# Side-chain replacements in a nanobody against a Devosia DUF6894 protein

The target is a DUF6894 domain-containing protein from Devosia, and the sequence used here may be just one domain of it. The binding site is a patch of strands and adjoining loops that mixes hydrophobic and charged side chains.

Target sequence: MRRFYFDIALNNEIKEDTEGVDLLDDGAARREAVLTIASIAAEAIPQDGPLNIAISVLDEREVQVFRARVTFDFDDSKKTRQAARLQRHKVE

Starting nanobody (VHH): QVQLVETGGGLVQPGGSLRLSCTASGFPVGLANVTWYRQAPGKQRELVAVIYSKSGDTNYTDSVRGRFTISRDNTKNMVYLQMNSLKPEDTAVYYCNVELYDSWGQGTQVTVSS

Folding the sequences together gives this model.
């Protein structure tokens, strides 16, 4: 069992993990980081604008042992359709 | 946006000193590990010094230990590299890096020459 810290950035906002979690090894920490960033990405939808998510896994010496990043630069068709309809129907 | 800008490079004689600055914008610099790297022409980029966000502890590559000091000023959102007893081998472009974002500055040239 080793202690790992999971620091997360959502765009420019950093959530520092000050408690940590005990996991079997670096492989377990890597799997947990991948699941965590996927979950964050899923919960961030829908959002306006670009989405940049980073996770840094630190060991008990604060050495980064793993980093993952998810970026979305997407066209939200529902919001784009609403904006286009609003512009066409603003002349009332 | 997250940005890093290095300043303070220049030409200095062997035995001289320089202080490099890394100005961070878009995030609080104290919340992420910050690392100085350097790259000499034709060589791979190498780690020079790191300051750890949680403890404030520092670490250095062996070739600079005792000569270089990394420090942080959270009120100015800056990280510094004080370089003393400079040698020609220290000639390189110096970069700061924020590990969490894997964000880099453009670098600042340090030249140590007689």
């Amino acid at each position: 069992m080793r202690r790992f810290y999971f620091d997360i950035a959502l765009n420019n906002e950093i959530k520092e993990d000050t408690e940590g979690v005990d996991l079997l090894d670096d492989g377990a920490a890597r799997r947990e980081a991948v699941l965590t960033i996927a979950s964050i990405a899923a919960e961030a939808i829908p959002q306006d604008g670009p989405l940049n998510i980073a996770i840094s896994v630190l060991d008990e010496r604060e050495v980064q042992v793993f980093r993952a990043r998810v970026t979305f630069d997407f066209d939200d068709s529902k919001k784009t359709r609403q904006a286009a309809r609003l512009q066409r129907h603003k002349v009332e | 946006q997250v940005q890093l800008v290095e300043t303070g490079g220049g030409l200095v004689q062997p035995g001289g000193s320089l202080r490099l600055s890394c100005t961070a914008s878009g995030f609080p610099v104290g919340l992420a590990n910050v690392t100085w790297y350097r790259q000499a022409p034709g060589k791979q980029r190498e780690l020079v010094a790191v300051i750890y966000s949680k403890s404030g502890d520092t670490n250095y590559t062996d070739s600079v230990r005792g000569r270089f000091t990394i420090s942080r000023d959270n009120t100015k959102n800056m990280v510094y590299l004080q370089m003393n007893s400079l040698k020609p081998e220290d000639t390189a472009v110096y970069y700061c890096n924020v590990e969490l974002y894997d964000s880099w500055g453009q670098g600042t040239q340090v030249t140590v020459s007689s």

Residues are numbered sequentially along each chain, not by an antibody scheme. Every structure and every change in binding described here comes from computation, and none was measured in the lab.

At the start, the binder's CDR1 and CDR3 loops meet the target around Ile14, with CDR3 also reaching target Ala9 and Arg67. The binder's CDR2 faces the target's acidic Asp7, Glu16 and Glu62. Each variant is built on the best design so far and compared with it.

## Tyr52 to Ile, Ser53 to Gly and Asp102 to Asn

In CDR2, Tyr52 rests against target Glu62, and Ser53 grazes target Glu16 and Glu62. In CDR3, Asp102 forms a salt bridge with target Arg67. The variant is predicted to be strongly deleterious and is dropped. It has no reliable placement on the target, so the cost of removing a ring, loosening the loop and neutralizing a charge cannot be divided among them.

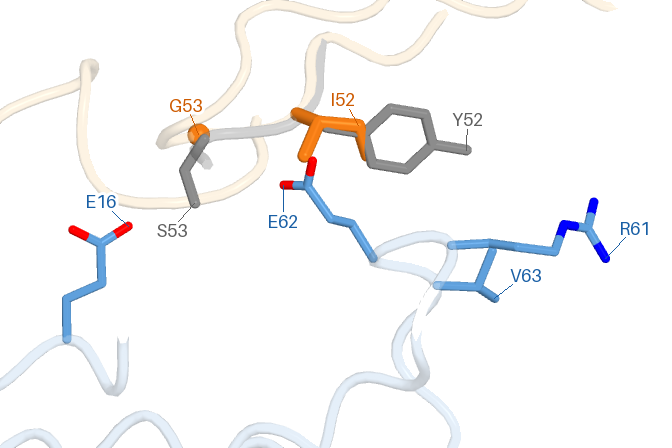
Tyr52 to Ile and Ser53 to Gly, overlaid on the earlier pose near target Glu16, Arg61, Glu62 and Val63, with old side chains gray, new ones orange and target residues blue. Here and below, any dashes link polar atoms that lie close in one sampled model; a bond that most other predictions lack is treated as absent in the text.

## Tyr101 to His

Tyr101 in CDR3 lies against target Ala9 and Ile14 and hydrogen-bonds to the backbone of target Asn11. With histidine, predicted binding is much weaker, so tyrosine stays. The model cannot place the variant with confidence. A smaller, more polar ring is probably a poor cover for these hydrophobic side chains.

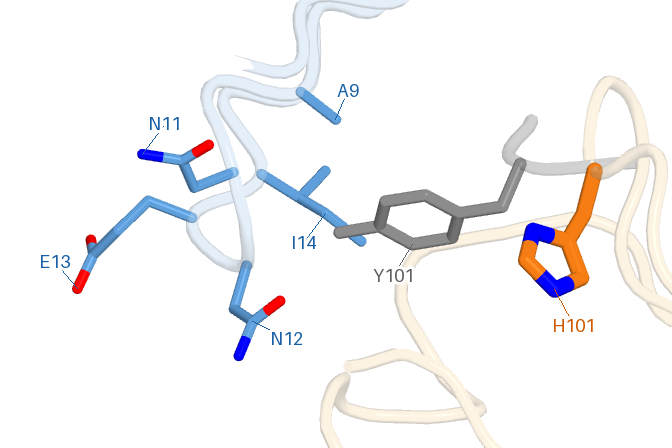
Tyr101 to His, overlaid on the earlier pose beside target Ala9, Asn11 and Ile14.

## Glu99 to Pro

Glu99 in CDR3 leans on target Gln64. Proline is predicted to stabilize the complex and is carried forward. The backbones of binder Pro99, Leu100 and Tyr101 now hydrogen-bond to target Arg67, while binder Asp102 loses its salt bridge to that residue. Proline restricts backbone rotation and may hold the loop in a shape that suits the target.

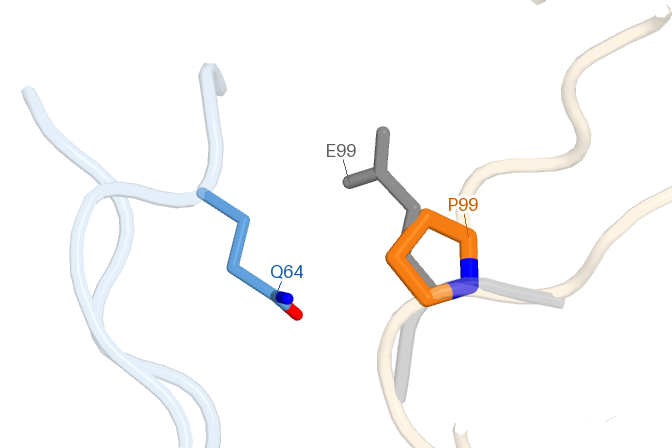
Glu99 to Pro beside target Gln64.

## Lys54 to Arg

Lys54 in CDR2 forms salt bridges with target Asp7 and Glu16 and touches target Tyr5. It also hydrogen-bonds to the backbone of target Asp17 and, through its own backbone, to target Glu62. The variant is far inferior by the score, and lysine is retained. Arginine keeps most of these interactions but loses those with Glu16. Its broad tip may fit poorly among the present neighbors, even though the charge is unchanged.

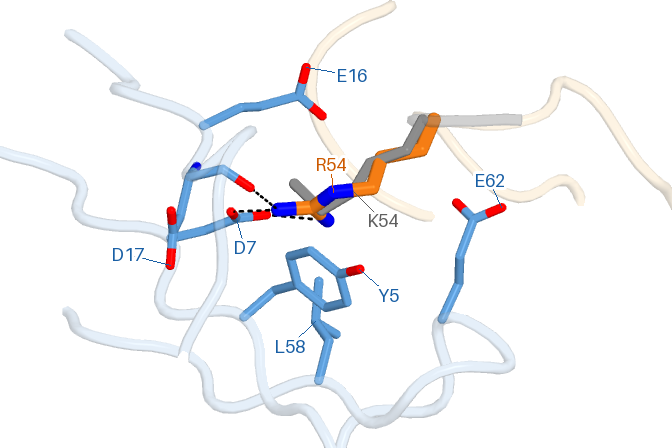
Lys54 to Arg among target Tyr5, Asp7, Glu16, Asp17 and Glu62.

## Ser55 to Asp, Asn59 to Ser and Leu100 to Phe

In CDR2, Ser55 hydrogen-bonds to target Glu62 through both side chain and backbone, while Asn59 has no steady partner. Leu100 in CDR3 sits against target Ala9, Ile14 and Ser56. This combination is predicted to destabilize the complex greatly and is discarded. No dependable pose emerges. Aspartate could repel Glu62 and phenylalanine could crowd the leucine's site, but neither effect is isolated.

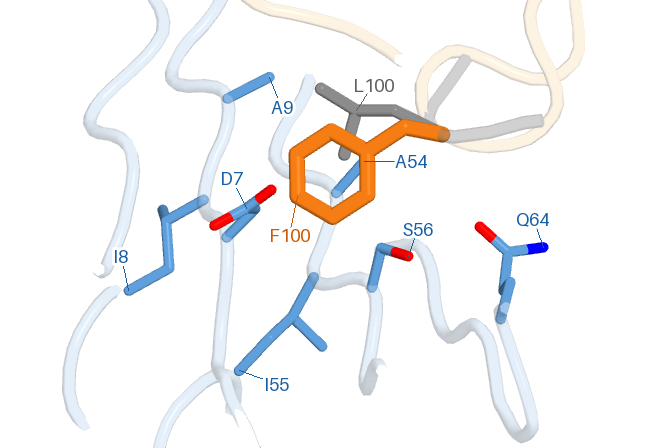
Leu100 to Phe, overlaid on the earlier pose near target Ile8, Ala9, Ala54 and Ser56.

## Ser53 to Thr, Lys54 to Arg and Asp57 to Gly

All of these lie in CDR2. Ser53 now hydrogen-bonds to target Glu16, Lys54 pairs with target Asp7 and Glu16, and Asp57 makes no lasting contact. Predicted binding is far weaker, and the set is rejected. The binder's position becomes uncertain. Arginine alone was already costly in this setting, so the result says little about the other replacements.

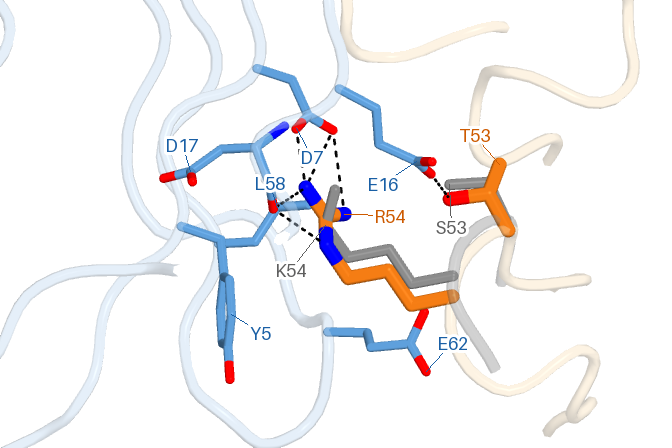
Lys54 to Arg and Ser53 to Thr near target Asp7, Glu16, Asp17 and Glu62.

## Tyr101 to Phe

Tyr101 covers target Ala9 and Ile14 and hydrogen-bonds to the backbone of target Asn11. Removing its hydroxyl is predicted to be neutral, so the best design so far is unchanged. Phenylalanine loses the Asn11 bond, keeps the hydrophobic contacts and touches target Asn12, as does binder Val2. Together with the histidine result, this suggests that a large hydrophobic ring matters more than the hydroxyl.

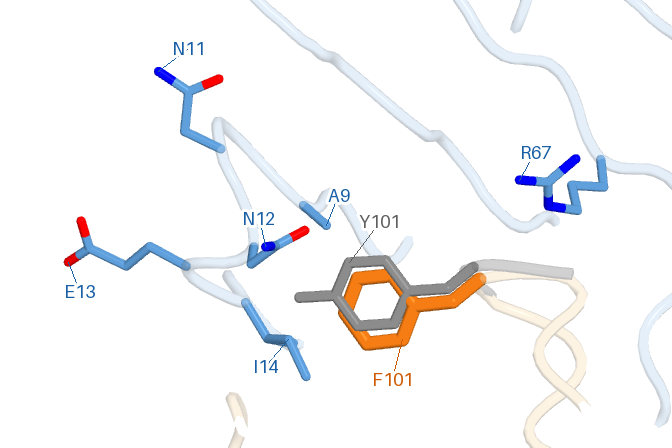
Tyr101 to Phe beside target Ala9, Asn11, Asn12 and Ile14.

## Pro28 to Thr, Leu31 to Lys and Tyr101 to Phe

In CDR1, Pro28 brushes target Asn12 and Ile14, and Leu31 rests on target Ile14. Tyr101 still covers target Ala9 and Ile14. The variant is predicted to be beneficial, and all its replacements are carried forward.

Thr28 only skims Ile14, while Lys31 keeps that contact and extends to target Glu16. Phe101 adds contact with Asn12, and the backbones of binder Pro99 and Leu100 hydrogen-bond to target Gln64. Lysine plausibly suits this border, offering a hydrocarbon stem to isoleucine and a positive tip to an acidic area. Phe101 alone was neutral, which points toward CDR1 or the combination without singling out a replacement.

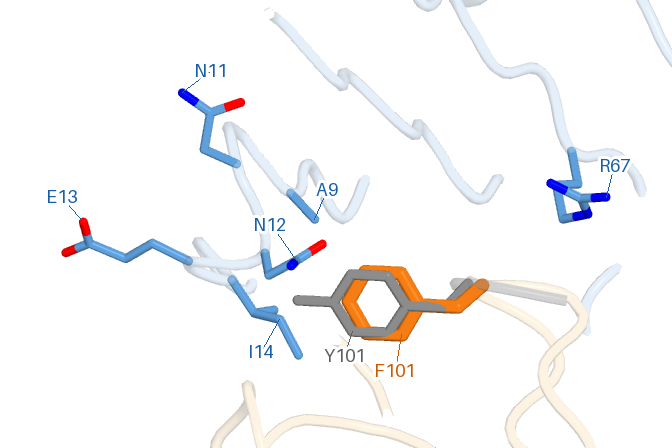
Tyr101 to Phe among target Ala9, Asn12, Ile14 and Arg67.

## Lys54 to Arg

With CDR1 altered, Lys54 still forms salt bridges to target Asp7 and Glu16. Arginine is predicted to be deleterious, though less severely than before, and is not adopted. It again keeps the Asp7 bridge and gives up the one to Glu16. The surrounding CDR2 sequence is the same as before and may still hinder it from finding another partner.

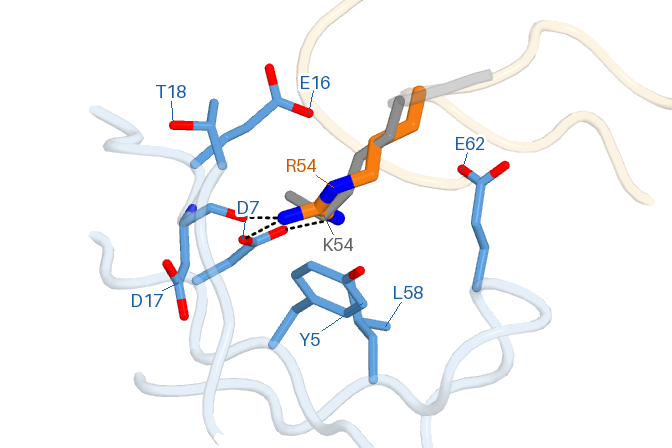
Lys54 to Arg near target Tyr5, Asp7, Glu16, Thr18 and Glu62.

## Tyr52 to Lys, Lys54 to Trp and Phe101 to His

Tyr52 contacts target Glu62, Lys54 pairs with target Asp7 and Glu16, and Phe101 lies over target Ala9, Asn12 and Ile14. The variant scores as far inferior and is set aside. The model finds no convincing complex. Tryptophan cannot form salt bridges, and histidine at 101 was damaging alone, so there are several plausible causes.

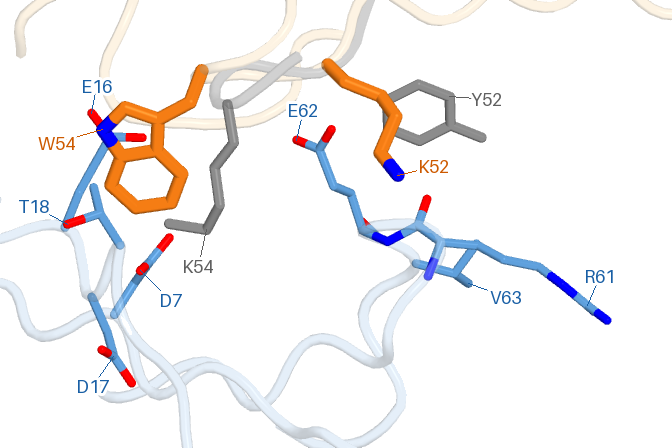
Lys54 to Trp and Tyr52 to Lys, overlaid on the earlier pose near target Asp7, Glu16 and Glu62.

## Gly26 to Ile

Gly26 in CDR1 makes only glancing contact with target Asn12. Predicted binding is weaker with isoleucine, so glycine remains. Ile26 presses against Asn12, but binder Val2 loses its own contact there. The added bulk may merely exchange one contact for another while restricting a backbone that glycine left free.

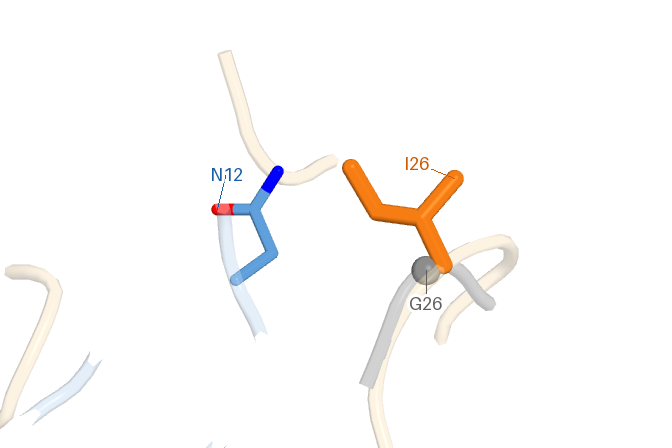
Gly26 to Ile beside target Asn12.

## Gly30 to Ala

Gly30 in CDR1 just reaches target Glu16. Alanine leaves predicted binding essentially unchanged and is not carried forward. Its contact with Glu16 is equally faint, so the extra methyl group appears neither to fill a useful space nor to cause a clash.

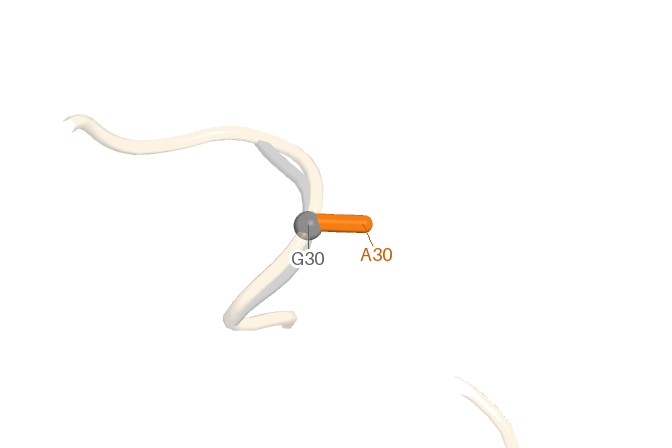
Gly30 to Ala, with no target residue close enough to be drawn.

## Gly26 to Ser, Phe27 to Leu and Tyr52 to Gln

Gly26 grazes target Asn12, its CDR1 neighbor Phe27 lies against target Ile14, and Tyr52 meets target Glu62. Together the replacements are predicted to be highly destabilizing, and none is kept. The resulting pose is too uncertain to read. Reduced cover over Ile14 is one possible cause, but CDR1 and CDR2 change at once.

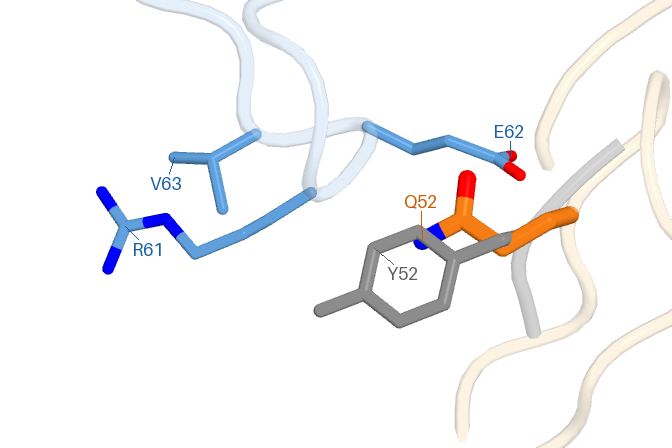
Tyr52 to Gln near target Arg61, Glu62 and Val63.

## Ser53 to Gln

Ser53 hydrogen-bonds to target Glu16. Glutamine makes predicted binding much weaker, and serine stays. Yet Gln53 keeps that bond and adds another to target Asp7, so the contacts do not explain the loss. The longer side chain might intrude on partners that binder Lys54 also uses.

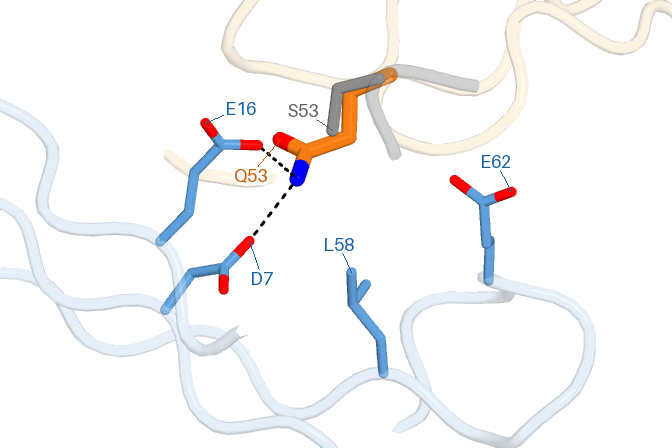
Ser53 to Gln among target Asp7, Glu16, Leu58 and Glu62.

## Phe27 to Met, Ala32 to Gly and Pro99 to Ala

In CDR1, Phe27 rests on target Ile14 and Ala32 lightly touches it. The backbone of Pro99 hydrogen-bonds to target Gln64. The variant is predicted to be strongly deleterious and goes no further. It does not settle into a trustworthy pose. Each replacement adds flexibility, which could make the loops harder to order on the target, though their separate effects are unknown.

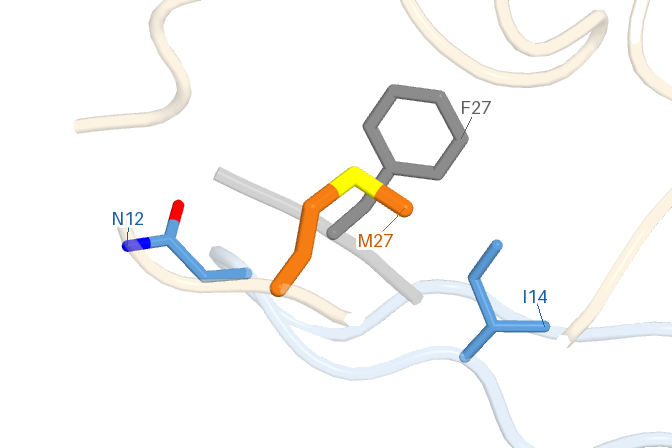
Phe27 to Met beside target Asn12 and Ile14.

## Tyr52 to Leu

Tyr52 lies alongside target Glu62. The leucine variant is inferior by the score, so tyrosine is retained. Leucine touches the same residue, and the contacts give no clear explanation. A branched, wholly nonpolar side chain may be an awkward neighbor for the carboxylate.

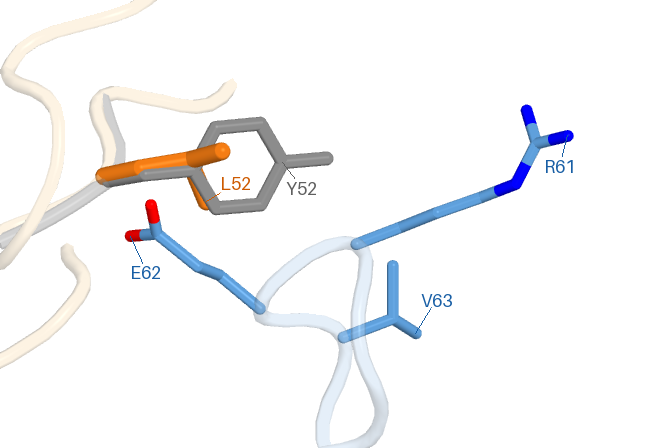
Tyr52 to Leu near target Arg61, Glu62 and Val63.

## Ser55 to Gly

Ser55 hydrogen-bonds to target Glu62 through its hydroxyl and its backbone. Glycine is predicted to destabilize the complex severely and is rejected. No well-defined placement remains. Because this replacement is made alone, the serine itself appears important, probably by bonding to Glu62, steadying the CDR2 turn, or both.

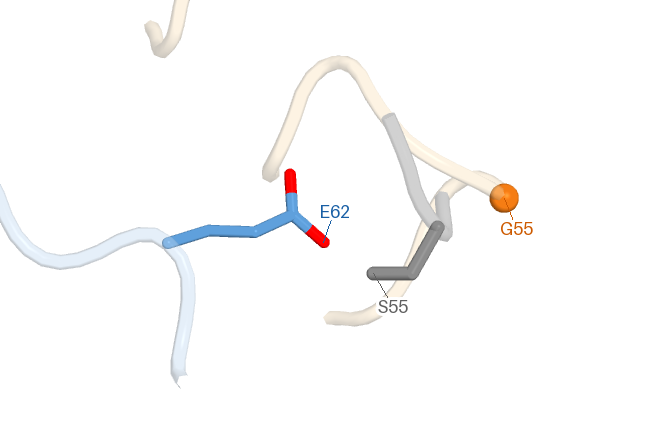
Ser55 to Gly, overlaid on the earlier pose beside target Glu62.

## Ser53 to His, Lys54 to His and Ser55 to Arg

These consecutive CDR2 residues engage the target's acids: Ser53 bonds to Glu16, Lys54 to Asp7 and Glu16, and Ser55 to Glu62. Predicted binding falls sharply, and the best design so far stands. The variant cannot be positioned reliably. Larger side chains replace the serines and a mostly uncharged histidine replaces the lysine, any of which could disrupt the loop's fit.

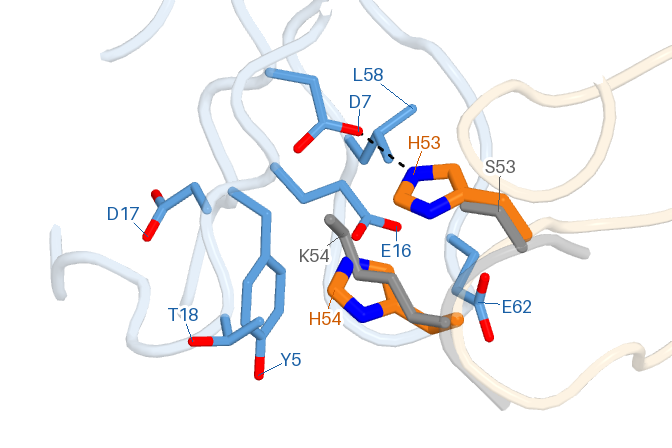
Lys54 to His and Ser53 to His near target Asp7, Glu16, Asp17 and Glu62.

## Tyr52 to Gly, Ser53 to Thr and Lys54 to Arg

Tyr52 leans on target Glu62, Ser53 hydrogen-bonds to target Glu16, and Lys54 forms salt bridges with target Asp7 and Glu16. The combination is predicted to be beneficial and becomes the best design so far.

Gly52 hardly contacts Glu62, while Thr53 keeps the Glu16 bond and also nestles against that residue. Arg54 now pairs with Asp7 and Glu62. Binder Asn33 gains a hydrogen bond to Glu62 and contact with target Leu58, and binder framework residue Leu47 reaches target Val63. In exchange, binder Ser55 loses its backbone bond to Glu62, binder Lys31 leaves Glu16, and binder Val2 leaves target Asn12.

Arginine was predicted to be deleterious whenever Tyr52 was present, even alongside Thr53. Removing the ring may let Glu62 meet the arginine, although Gly52 was never tested alone.

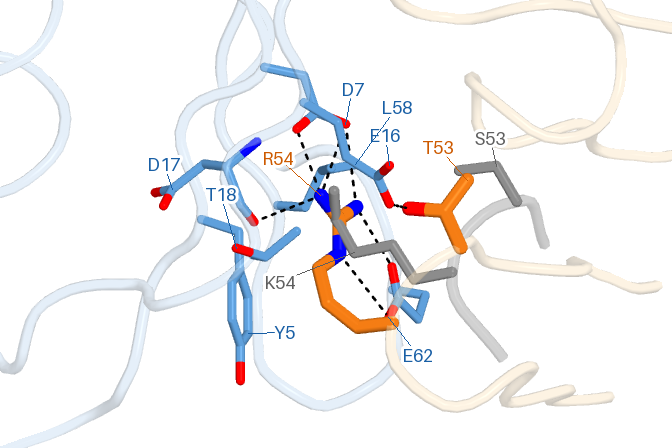
Lys54 to Arg and Ser53 to Thr among target Tyr5, Asp7, Glu16, Asp17 and Glu62.

## The resulting design

The best design overall carries Pro28 to Thr, Leu31 to Lys, Tyr52 to Gly, Ser53 to Thr, Lys54 to Arg, Glu99 to Pro and Tyr101 to Phe. Its predicted binding is far stronger than that of the starting nanobody, and its interface is modelled with confidence.

Final sequence: QVQLVETGGGLVQPGGSLRLSCTASGFTVGKANVTWYRQAPGKQRELVAVIGTRSGDTNYTDSVRGRFTISRDNTKNMVYLQMNSLKPEDTAVYYCNVPLFDSWGQGTQVTVSS

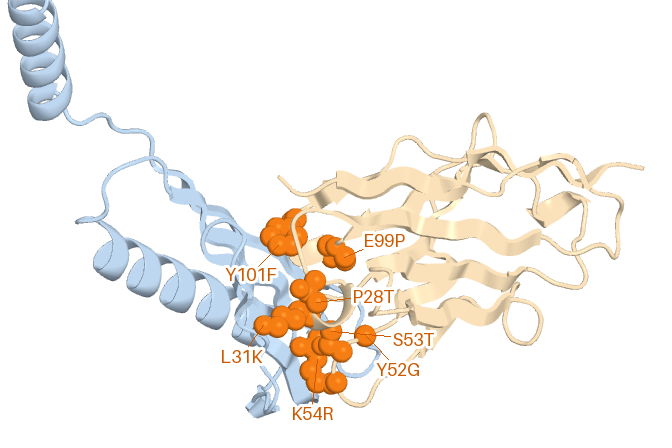
The whole final complex, with the target pale blue, the binder pale orange and the side chains that differ from the start shown as orange spheres.

## What this target wants from a binder

The predictions favor hydrophobic cover over target Ala9 and Ile14. Binder Phe27, Leu100 and Phe101 supply it, with Leu100 also reaching the target strand from Ala54 to Ser56 and Lys31 bordering Ile14. Position 101 accepts either phenylalanine or tyrosine. Proline is favored at binder position 99, where the CDR3 backbone hydrogen-bonds to target Arg67.

At the target's acidic Asp7, Glu16 and Glu62, the predictions favor a positive side chain at binder position 54, flanked by small hydroxyl-bearing residues: serine or threonine at 53 and serine at 55. Lysine is preferred with Tyr52, whereas arginine does well together with Gly52 and Thr53, so these positions are best judged as a unit.

The predictions argue against binder histidine at 101, glutamine at 53, glycine at 55, leucine at 52 and isoleucine at 26. They also caution against trusting a new hydrogen bond or a conserved charge without considering the neighboring residues.